# Building a minibinder for a DUF192 domain protein

Target, a DUF192 domain-containing protein from Sphingomonadales: MKMRRLLPLLAAGLALACSPGSQAGTTSAAQGQQGETPAAPARHPVSDLEVIDLSVMTGEARRTFKVEVAATQPDQARGLMFRTELGADEGMLFPSHEPMVRSFWMKNTPLSLDIIFIGPDRRIINIAANTVPYSLDSVVSDGPAIAVLELKGGRAAELGIAPGDKAEW

Starting binder, a 67-residue minibinder: QDEDYKYMILRHKKTGDLIMFRYNPKGVNYDDVKAFLKKPGDSEYVEVSDEEYKEFAKSYPDYELIQ

The two are predicted to dock like this:
Amino acid sequence: MKMRRLLPLLAAGLALACSPGSQAGTTSAAQGQQGETPAAPARHPVSDLEVIDLSVMTGEARRTFKVEVAATQPDQARGLMFRTELGADEGMLFPSHEPMVRSFWMKNTPLSLDIIFIGPDRRIINIAANTVPYSLDSVVSDGPAIAVLELKGGRAAELGIAPGDKAEW
Amino acid sequence: QDEDYKYMILRHKKTGDLIMFRYNPKGVNYDDVKAFLKKPGDSEYVEVSDEEYKEFAKSYPDYELIQ
């Protein structure tokens, strides 16, 4: 296979979808579970990432998802790239080591996603809904986030998930 | 190395252009993702430029997954 171009894109100041770039906002592996208790050992068959429960409270309703945890910088950079299936009650969580503005894109991502930014109080800051597959346009948190949650595109609206709602994991 | 890679190939439904993504499914490193273009009549795939990727992204609905 002949190569016309070698250099990978530099992501300094660039936006990322479904995965962060080289910017801080790096991993916090299941670190929201800071106790020494091991998380449930479930692993996703495609990514081999740890799968945990995450719930969003929408009024009186609790909405629970099985989310892959992209804990390390390489895992976050991959995100949901090349995934062709994501169930209605599945997602991916991108924890941050510290609160910071997060920037995401849809590079290499064939699924439309709802990209949900979660602030330090574990409440949703803003939602980039129904993101466009493969788009290199960035979506950005409206303030410092401690995690980003990606769901199937349109799922937030279906369940009434909105800014201010509390997430628990 | 090559045994760890997966390939996703899409074909433009009208032109027959092929886009091939080569990636490691285990998320080892995002730099392991490469994309290549082969137009009908060409003998080889050529790595896409950023501009060619943007053109693909805008026209993605005209592509179909074939592998």
């Amino acid at each position: 296979m002949k190569m016309r171009r070698l250099l990978p894109l530099l992501a300094a100041g660039l936006a990322l979808a479904c995965s962060p770039g080289s910017q801080a906002g790096t991993t916090s592996a299941a670190q929201g579970q800071q106790g020494e208790t091991p998380a449930a050992p479930a692993r996703h068959p495609v990514s081999d990432l740890e799968v945990i429960d995450l719930s969003v409270m929408t009024g009186e309703a609790r909405r629970t998802f099985k989310v892959e945890v992209a804990a390390t910088q390489p895992d976050q950079a991959r995100g949901l790239m090349f995934r062709t299936e994501l169930g209605a009650d599945e997602g991916m969580l991108f924890p941050s080591h510290e609160p910071m503005v997060r920037s995401f894109w849809m590079k290499n991502t064939p699924l439309s996603l709802d990209i949900i930014f979660i602030g330090p109080d574990r409440r949703i800051i803003n939602i980039a809904a129904n993101t466009v597959p493969y788009s290199l346009d960035s979506v950005v948190s409206d303030g410092p986030a401690i995690a980003v949650l990606e769901l199937k595109g349109g799922r937030a609206a279906e369940l009434g998930i909105a800014p201010g709602d509390k997430a628990e994991w | 190395q090559d045994e760890d890679y997966k390939y996703m190939i899409l074909r433009h439904k009208k032109t027959g252009d092929l886009i091939m993504f080569r990636y490691n499914p285990k998320g080892v490193n995002y730099d392991d993702v490469k994309a290549f273009l082969k137009k009908p009549g060409d003998s080889e795939y050529v790595e896409v430029s950023d501009e060619e990727y943007k053109e693909f992204a805008k026209s993605y609905p005209d592509y179909e997954l074939i592998q």

The site on the target combines a helix carrying Q73, P74, A77 and R78 with nearby loops that hold M81, F82 and T84, then K107, N108 and P110, then V132, P133, Y134 and L136. It is mostly greasy and aromatic, with a few polar and positively charged spots.

In the starting model, the binder's M8, F21, Y23 and V33 gather around the target's F82. From the binder's first helix, F56, A57 and Y60 lie against the target's Y134, while the Y53 side chain hydrogen-bonds to N108. Other binder residues, among them F36, Y45 and V46, touch the target's first few residues.

Every structure and every outcome below is computed by a structural model, so the effects are plausible but untested in the laboratory. Each step starts from the working design, the best version so far.

## 1. V46I

Versus the starting design, V46I is predicted to bind better, and it becomes the working design. Position 46 sits in a binder loop, where valine rests against the target's R4. Isoleucine, slightly larger and just as greasy, makes no lasting contact there. The binder moves a little, and its F36 also lets go of the target's M1. The listed contacts only shrink, so they don't explain the gain.

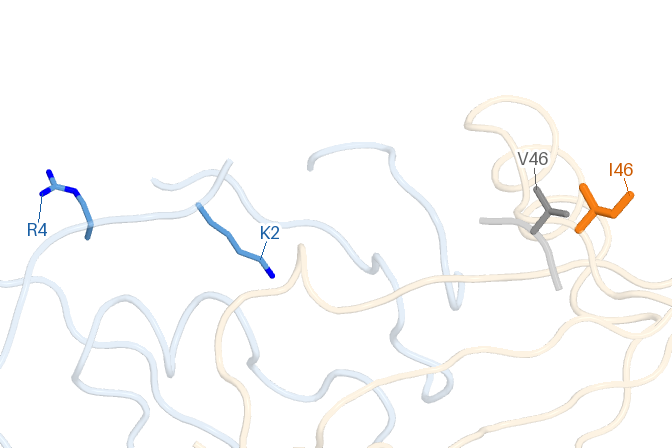
Close-up of V46I, with the old side chain in gray, the new one in orange and the target's K2 and R4 in blue. Throughout, dashed lines are the polar contacts of just the one model drawn; the text goes by what most predictions agree on, which may be fewer bonds.

## 2. Y60H

Against the target, the Y60H form is predicted to perform better than the working design, and it is carried forward. Residue 60 is on the binder's first helix, where tyrosine lies against the target's P133 and Y134. Histidine, a smaller aromatic, keeps both contacts. As the binder resettles, its M8 reaches Y134 and its Y30 reaches P74. The Y53 side chain gives up its bond to the N108 side chain and gains one to the backbone of Y134, while F21 leaves Y134. The smaller ring may simply allow a better overall fit.

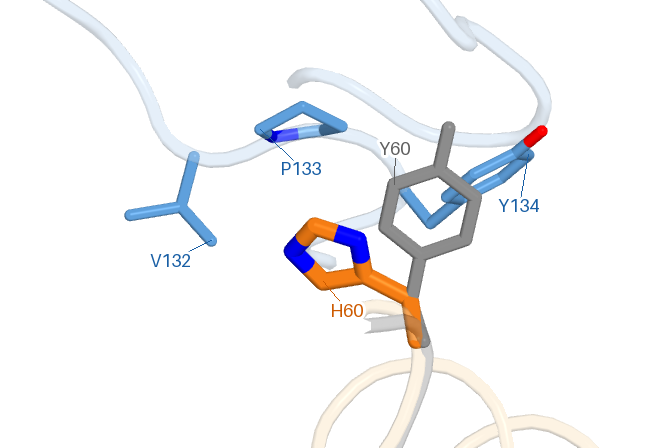
Close-up of Y60H, the old binder laid onto the new pose, with the target's V132, P133 and Y134.

## 3. F21Y

Against the target, the F21Y variant is predicted to perform far worse than the working design, which stays as it was. F21 is on the binder's second strand, against the target's F82. Tyrosine keeps the ring and adds a polar hydroxyl, yet the model no longer finds a placement it trusts, so there are no new contacts to read. A likely reason is that this greasy spot has no good place for the hydroxyl.

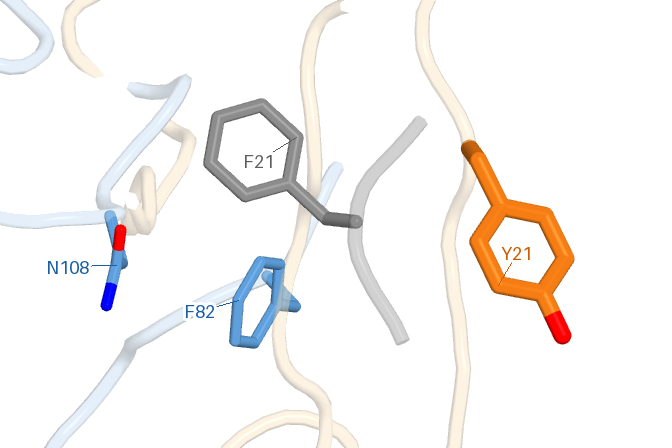
Close-up of F21Y, the variant laid onto the earlier design's pose, with the target's F82 and N108.

## 4. F56D

Binding after F56D is predicted to be far weaker, and the substitution is dropped. F56 sits on the binder's first helix and presses its ring against the target's Y134. Aspartate is smaller, charged and not aromatic, and the model loses any reliable placement of the binder. A negative charge is probably a poor replacement for a greasy ring beside Y134.

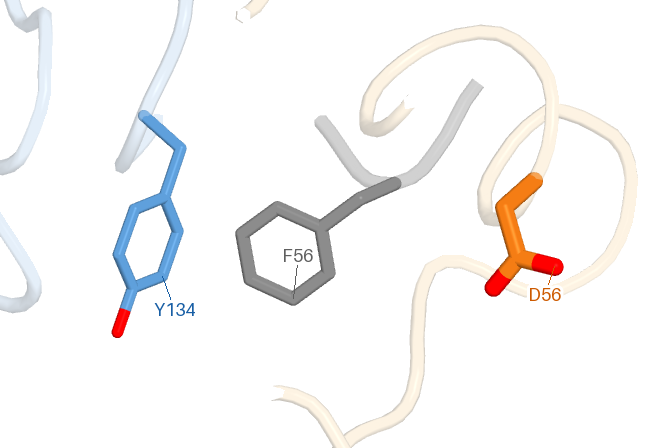
Close-up of F56D, the variant laid onto the earlier design's pose, with the target's Y134.

## 5. F56T

Versus the working design, F56T is predicted to bind far worse, so it is not kept. This is the same helix position facing the target's Y134, now with a small, polar, uncharged side chain. Again the model offers no dependable pose. Since threonine carries no charge, charge alone cannot account for the trouble here; the missing bulk and aromaticity likely matter too.

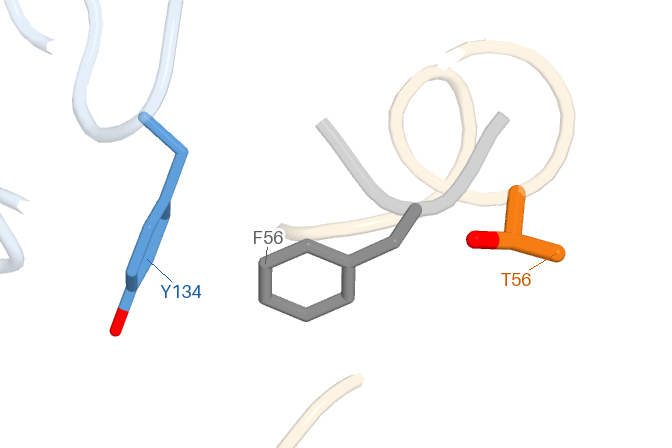
Close-up of F56T, the variant laid onto the earlier design's pose, with the target's Y134.

## 6. Y23F and P25W

Against the target, the form with Y23F and P25W together is predicted to perform on a par with the working design, so neither substitution is adopted. On the second strand, F23 holds the target's F82 just as Y23 does. In the loop that follows, P25 only grazes the target's V46 and R78, while W25 lies against V46, F82 and R83, and its backbone hydrogen-bonds to R78. The binder shifts to make room, which may cancel what the tryptophan adds. More contact does not guarantee a better prediction.

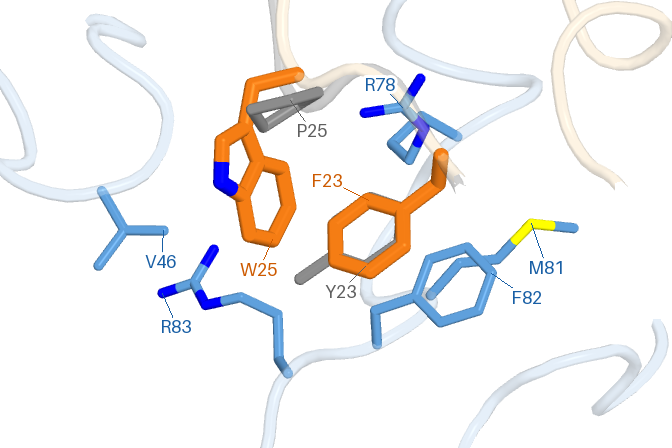
Close-up of P25W and Y23F, the old binder laid onto the new pose, with the target's V46, R78, M81, F82 and R83.

## 7. G27S and P61E

Against the target, the variant with G27S and P61E is predicted to perform better than the working design, and both substitutions are carried forward. Residue 27 is in a binder loop, where glycine makes only slight contact with the target's P74 and R78. With serine, the backbone at this position hydrogen-bonds to R78; the serine side chain is not what makes that bond. Position 61, on the first helix, touches nothing on the target before or after. Y30 loses P74 as the binder shifts. The new bond may help, but the pair was modelled together, so the credit cannot be divided.

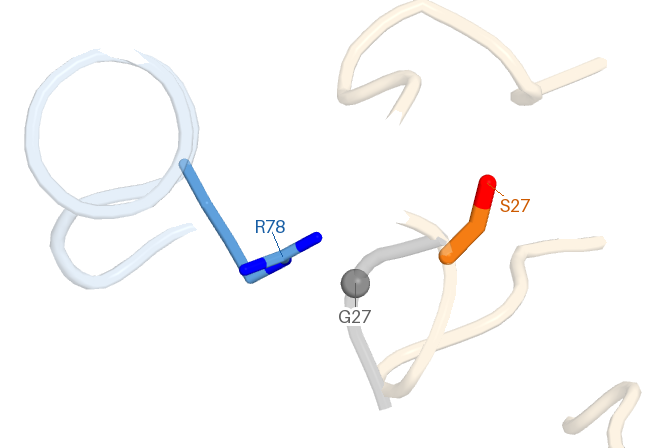
Close-up of G27S, with the target's R78.

## 8. K26M and Y30D

Binding after K26M and Y30D is predicted to be about the same, and the working design stays. Both positions are in the loop near the target's helix. K26 brushes R78 and M26 does not; Y30 rests on A77 and D30 reaches nothing. Elsewhere, the binder's F21 picks up N108 and the backbone of N24 hydrogen-bonds to R78. These gains may offset the losses.

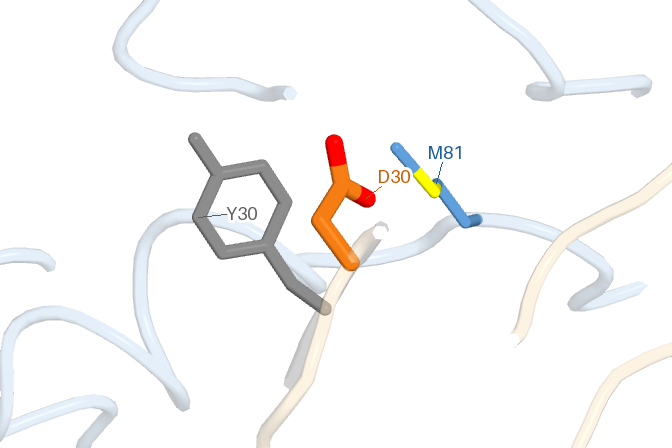
Close-up of Y30D, the old binder laid onto the new pose, with the target's M81.

## 9. N24T and E47W

Versus the working design, N24T and E47W together are predicted to bind far worse, and both are dropped. N24, in a loop, lightly touches the target's R78, and T24 loses that. E47, in another loop, has no lasting contact, and neither does W47, despite its large ring. The binder ends up in a different pose altogether. The local contacts don't say why, or which substitution is responsible.

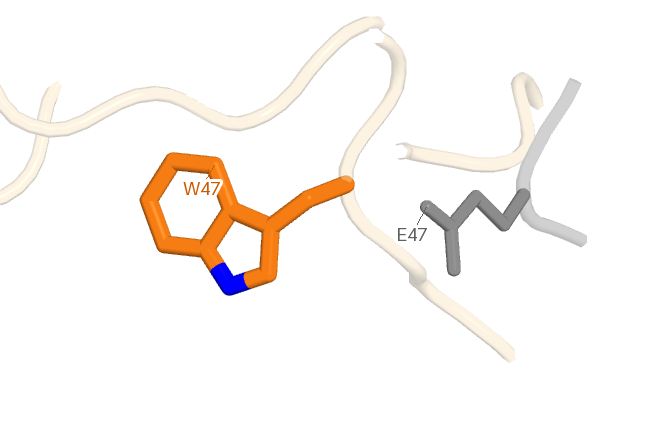
Close-up of E47W, the old binder laid onto the new pose, with no target residue close enough to be drawn.

## 10. F36M

Against the target, the F36M form is predicted to perform far worse than the working design, which remains in place. F36 is on the binder's third strand and, by this stage, has no lasting contact with the target. Even so, methionine leaves the model without a believable pose. Because no target contact is at stake, the phenylalanine may matter to the binder's own packing, where a flexible chain is a poor match for a flat ring.

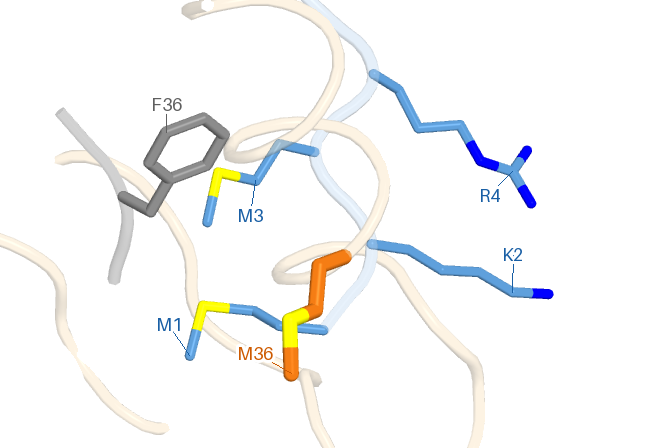
Close-up of F36M, the variant laid onto the earlier design's pose, with the target's M1, K2, M3 and R4.

## 11. R22A

Against the target, the R22A variant is predicted to perform worse than the working design, and it is not kept. R22, on the second strand, has no lasting target contact, and A22 merely grazes L7. With the shift, the binder's F21 gains N108 while Y30 loses A77. That loss is a weak explanation, since Y30D, paired with K26M, gave it up at no predicted cost. The contacts leave this result unexplained.

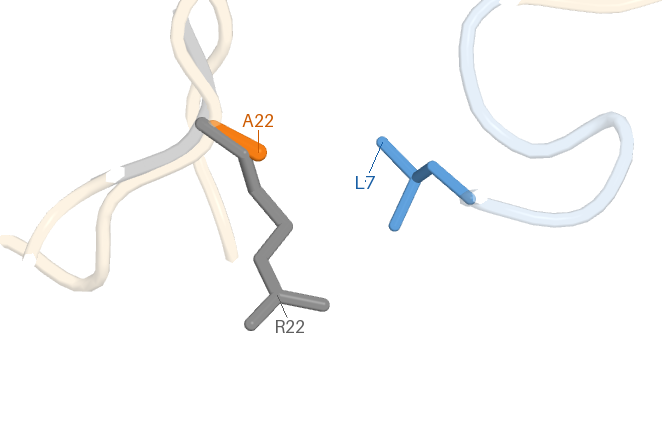
Close-up of R22A, the old binder laid onto the new pose, with the target's L7.

## 12. H60D

Binding after H60D is predicted to be far weaker, so H60 stays. The histidine adopted earlier lies against the target's P133 and Y134. Aspartate swaps its ring for a short, negatively charged group, and no reliable pose survives. Tyrosine and histidine both hold this spot in the models, which suggests that it favors an aromatic ring.

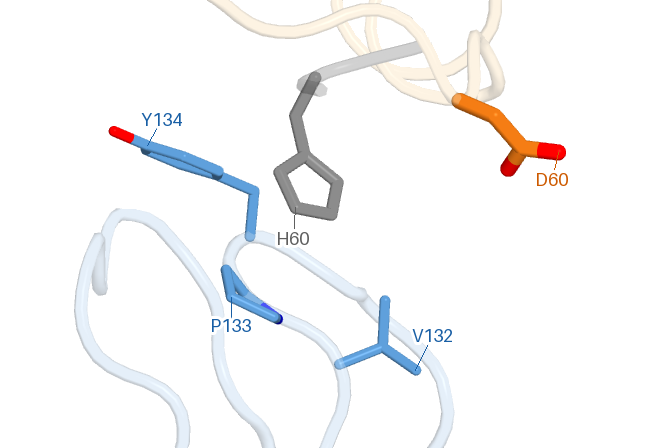
Close-up of H60D, the variant laid onto the earlier design's pose, with the target's V132, P133 and Y134.

## 13. A35D

Versus the working design, A35D is predicted to bind far worse, and it is rejected. A35 is on the third strand, with no lasting contact to the target. Aspartate is larger and charged, and the model can no longer place the binder with confidence. The likely problem is within the binder itself, at a spot suited to something small and uncharged.

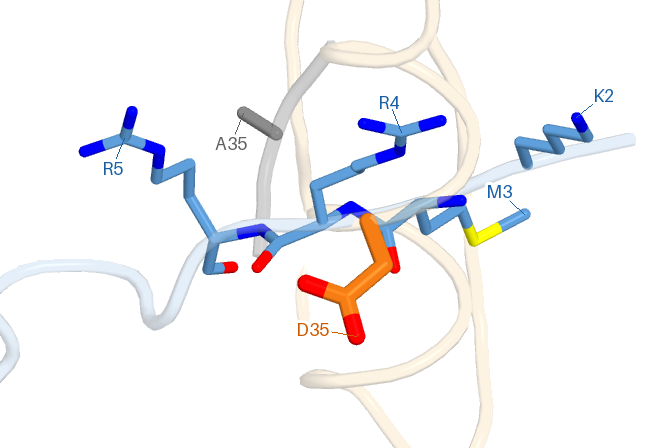
Close-up of A35D, the variant laid onto the earlier design's pose, with the target's K2, M3, R4 and R5.

## 14. F36M and F56L

Against the target, the form with F36M and F56L is predicted to perform far worse than the working design, which is unchanged. F36 has no lasting target contact, while F56 presses on Y134. Together the substitutions leave no trustworthy pose. F36M alone already has that effect, so this step cannot show whether leucine, greasy but not aromatic, would serve at position 56.

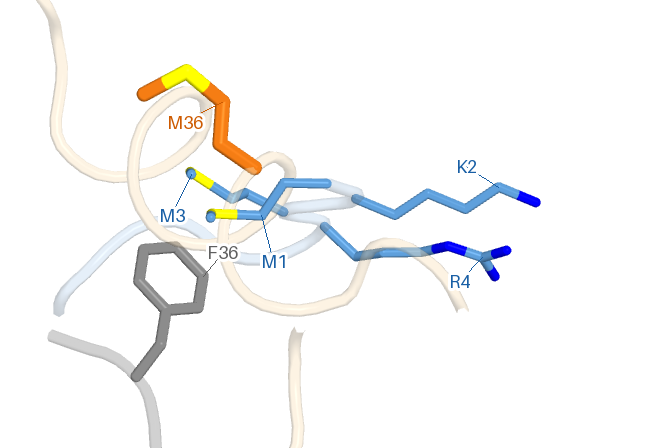
Close-up of F36M, the variant laid onto the earlier design's pose, with the target's M1, K2, M3 and R4.

## 15. V28P and L65M

Against the target, the variant with V28P and L65M is predicted to perform better than the working design, and both substitutions are carried forward. In the loop, P28 makes the same slight contact with the target's P74 and R78 as V28 did. On the fourth strand, L65 rests on T84, and M65 keeps that contact while adding P110. Nearby, the binder's N29 settles against P74 and A77, and Y30 trades A77 for F82. Methionine's longer, flexible chain may explain the extra reach, but the two substitutions are not separated.

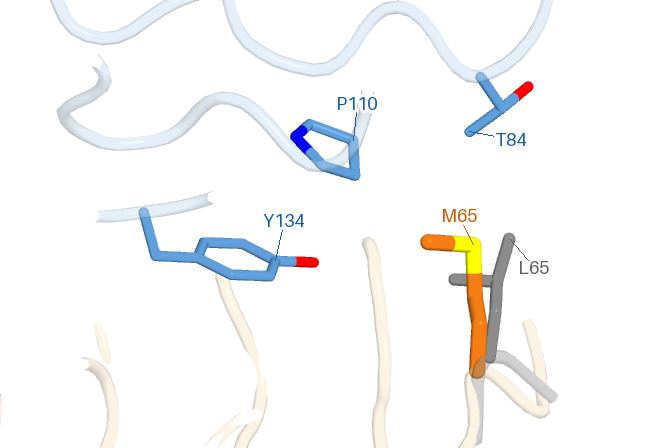
Close-up of L65M, with the target's T84, P110 and Y134.

## 16. M8Q

Binding after M8Q is predicted to be about the same, so M8 is retained. On the first strand, M8 lies against the target's F82, P110 and Y134. Q8 keeps only F82, though its side chain also hydrogen-bonds to the F82 backbone. F21 regains Y134, while N29 loses P74 and A77, and Y30 loses M81. A polar bond seems to make up for lost greasy contact.

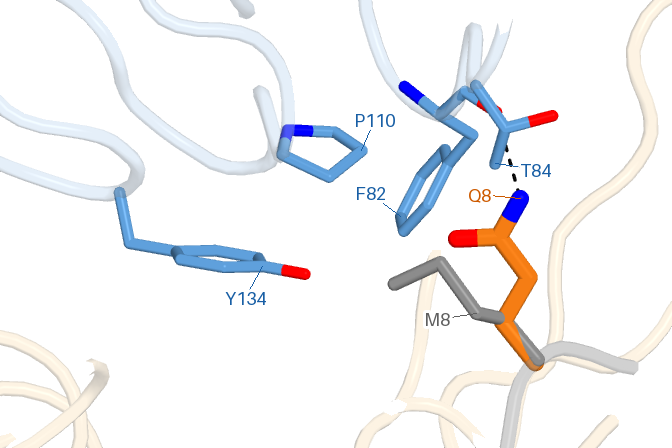
Close-up of M8Q, the old binder laid onto the new pose, with the target's F82, T84, P110 and Y134.

## The final design

The best design carries V46I, Y60H, G27S, P61E, V28P and L65M. It is predicted to bind far better than the starting binder, and the model is confident in its interface.

Final binder: QDEDYKYMILRHKKTGDLIMFRYNPKSPNYDDVKAFLKKPGDSEYIEVSDEEYKEFAKSHEDYEMIQ

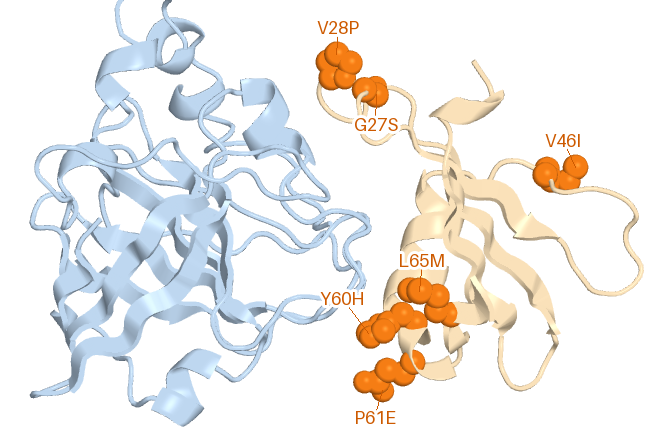
The whole final complex, target in pale blue and binder in pale orange, with the side chains that differ from the start shown as orange spheres.

## What this target wants from a binder

The predictions favor a greasy, aromatic core around the target's F82 and Y134. Binder position 21 should stay phenylalanine, since even an added hydroxyl is predicted to be costly. Position 23 also meets F82 but seems to accept tyrosine or phenylalanine. Position 8 can be methionine or glutamine.

On the first helix, position 56 calls for phenylalanine against Y134; aspartate and threonine both fail in the model, and leucine remains unresolved. Position 60 favors an aromatic ring, with histidine predicted to be better than tyrosine and aspartate to be avoided. Y53 adds side-chain hydrogen bonds to the backbones of N108 and Y134.

Around the target's R78, a backbone hydrogen bond from the binder's loop looks useful, and S27 supplies one, though its benefit is not separated from that of P61E. Methionine at position 65 reaches T84 and P110, with its credit shared with V28P.

Finally, some positions matter without touching the target. The predictions favor keeping F36, A35 and R22, and avoiding a charge at position 35. Extra contact is no safe guide either: a tryptophan at position 25 touches more of the target, yet the design that carries it is predicted to do no better.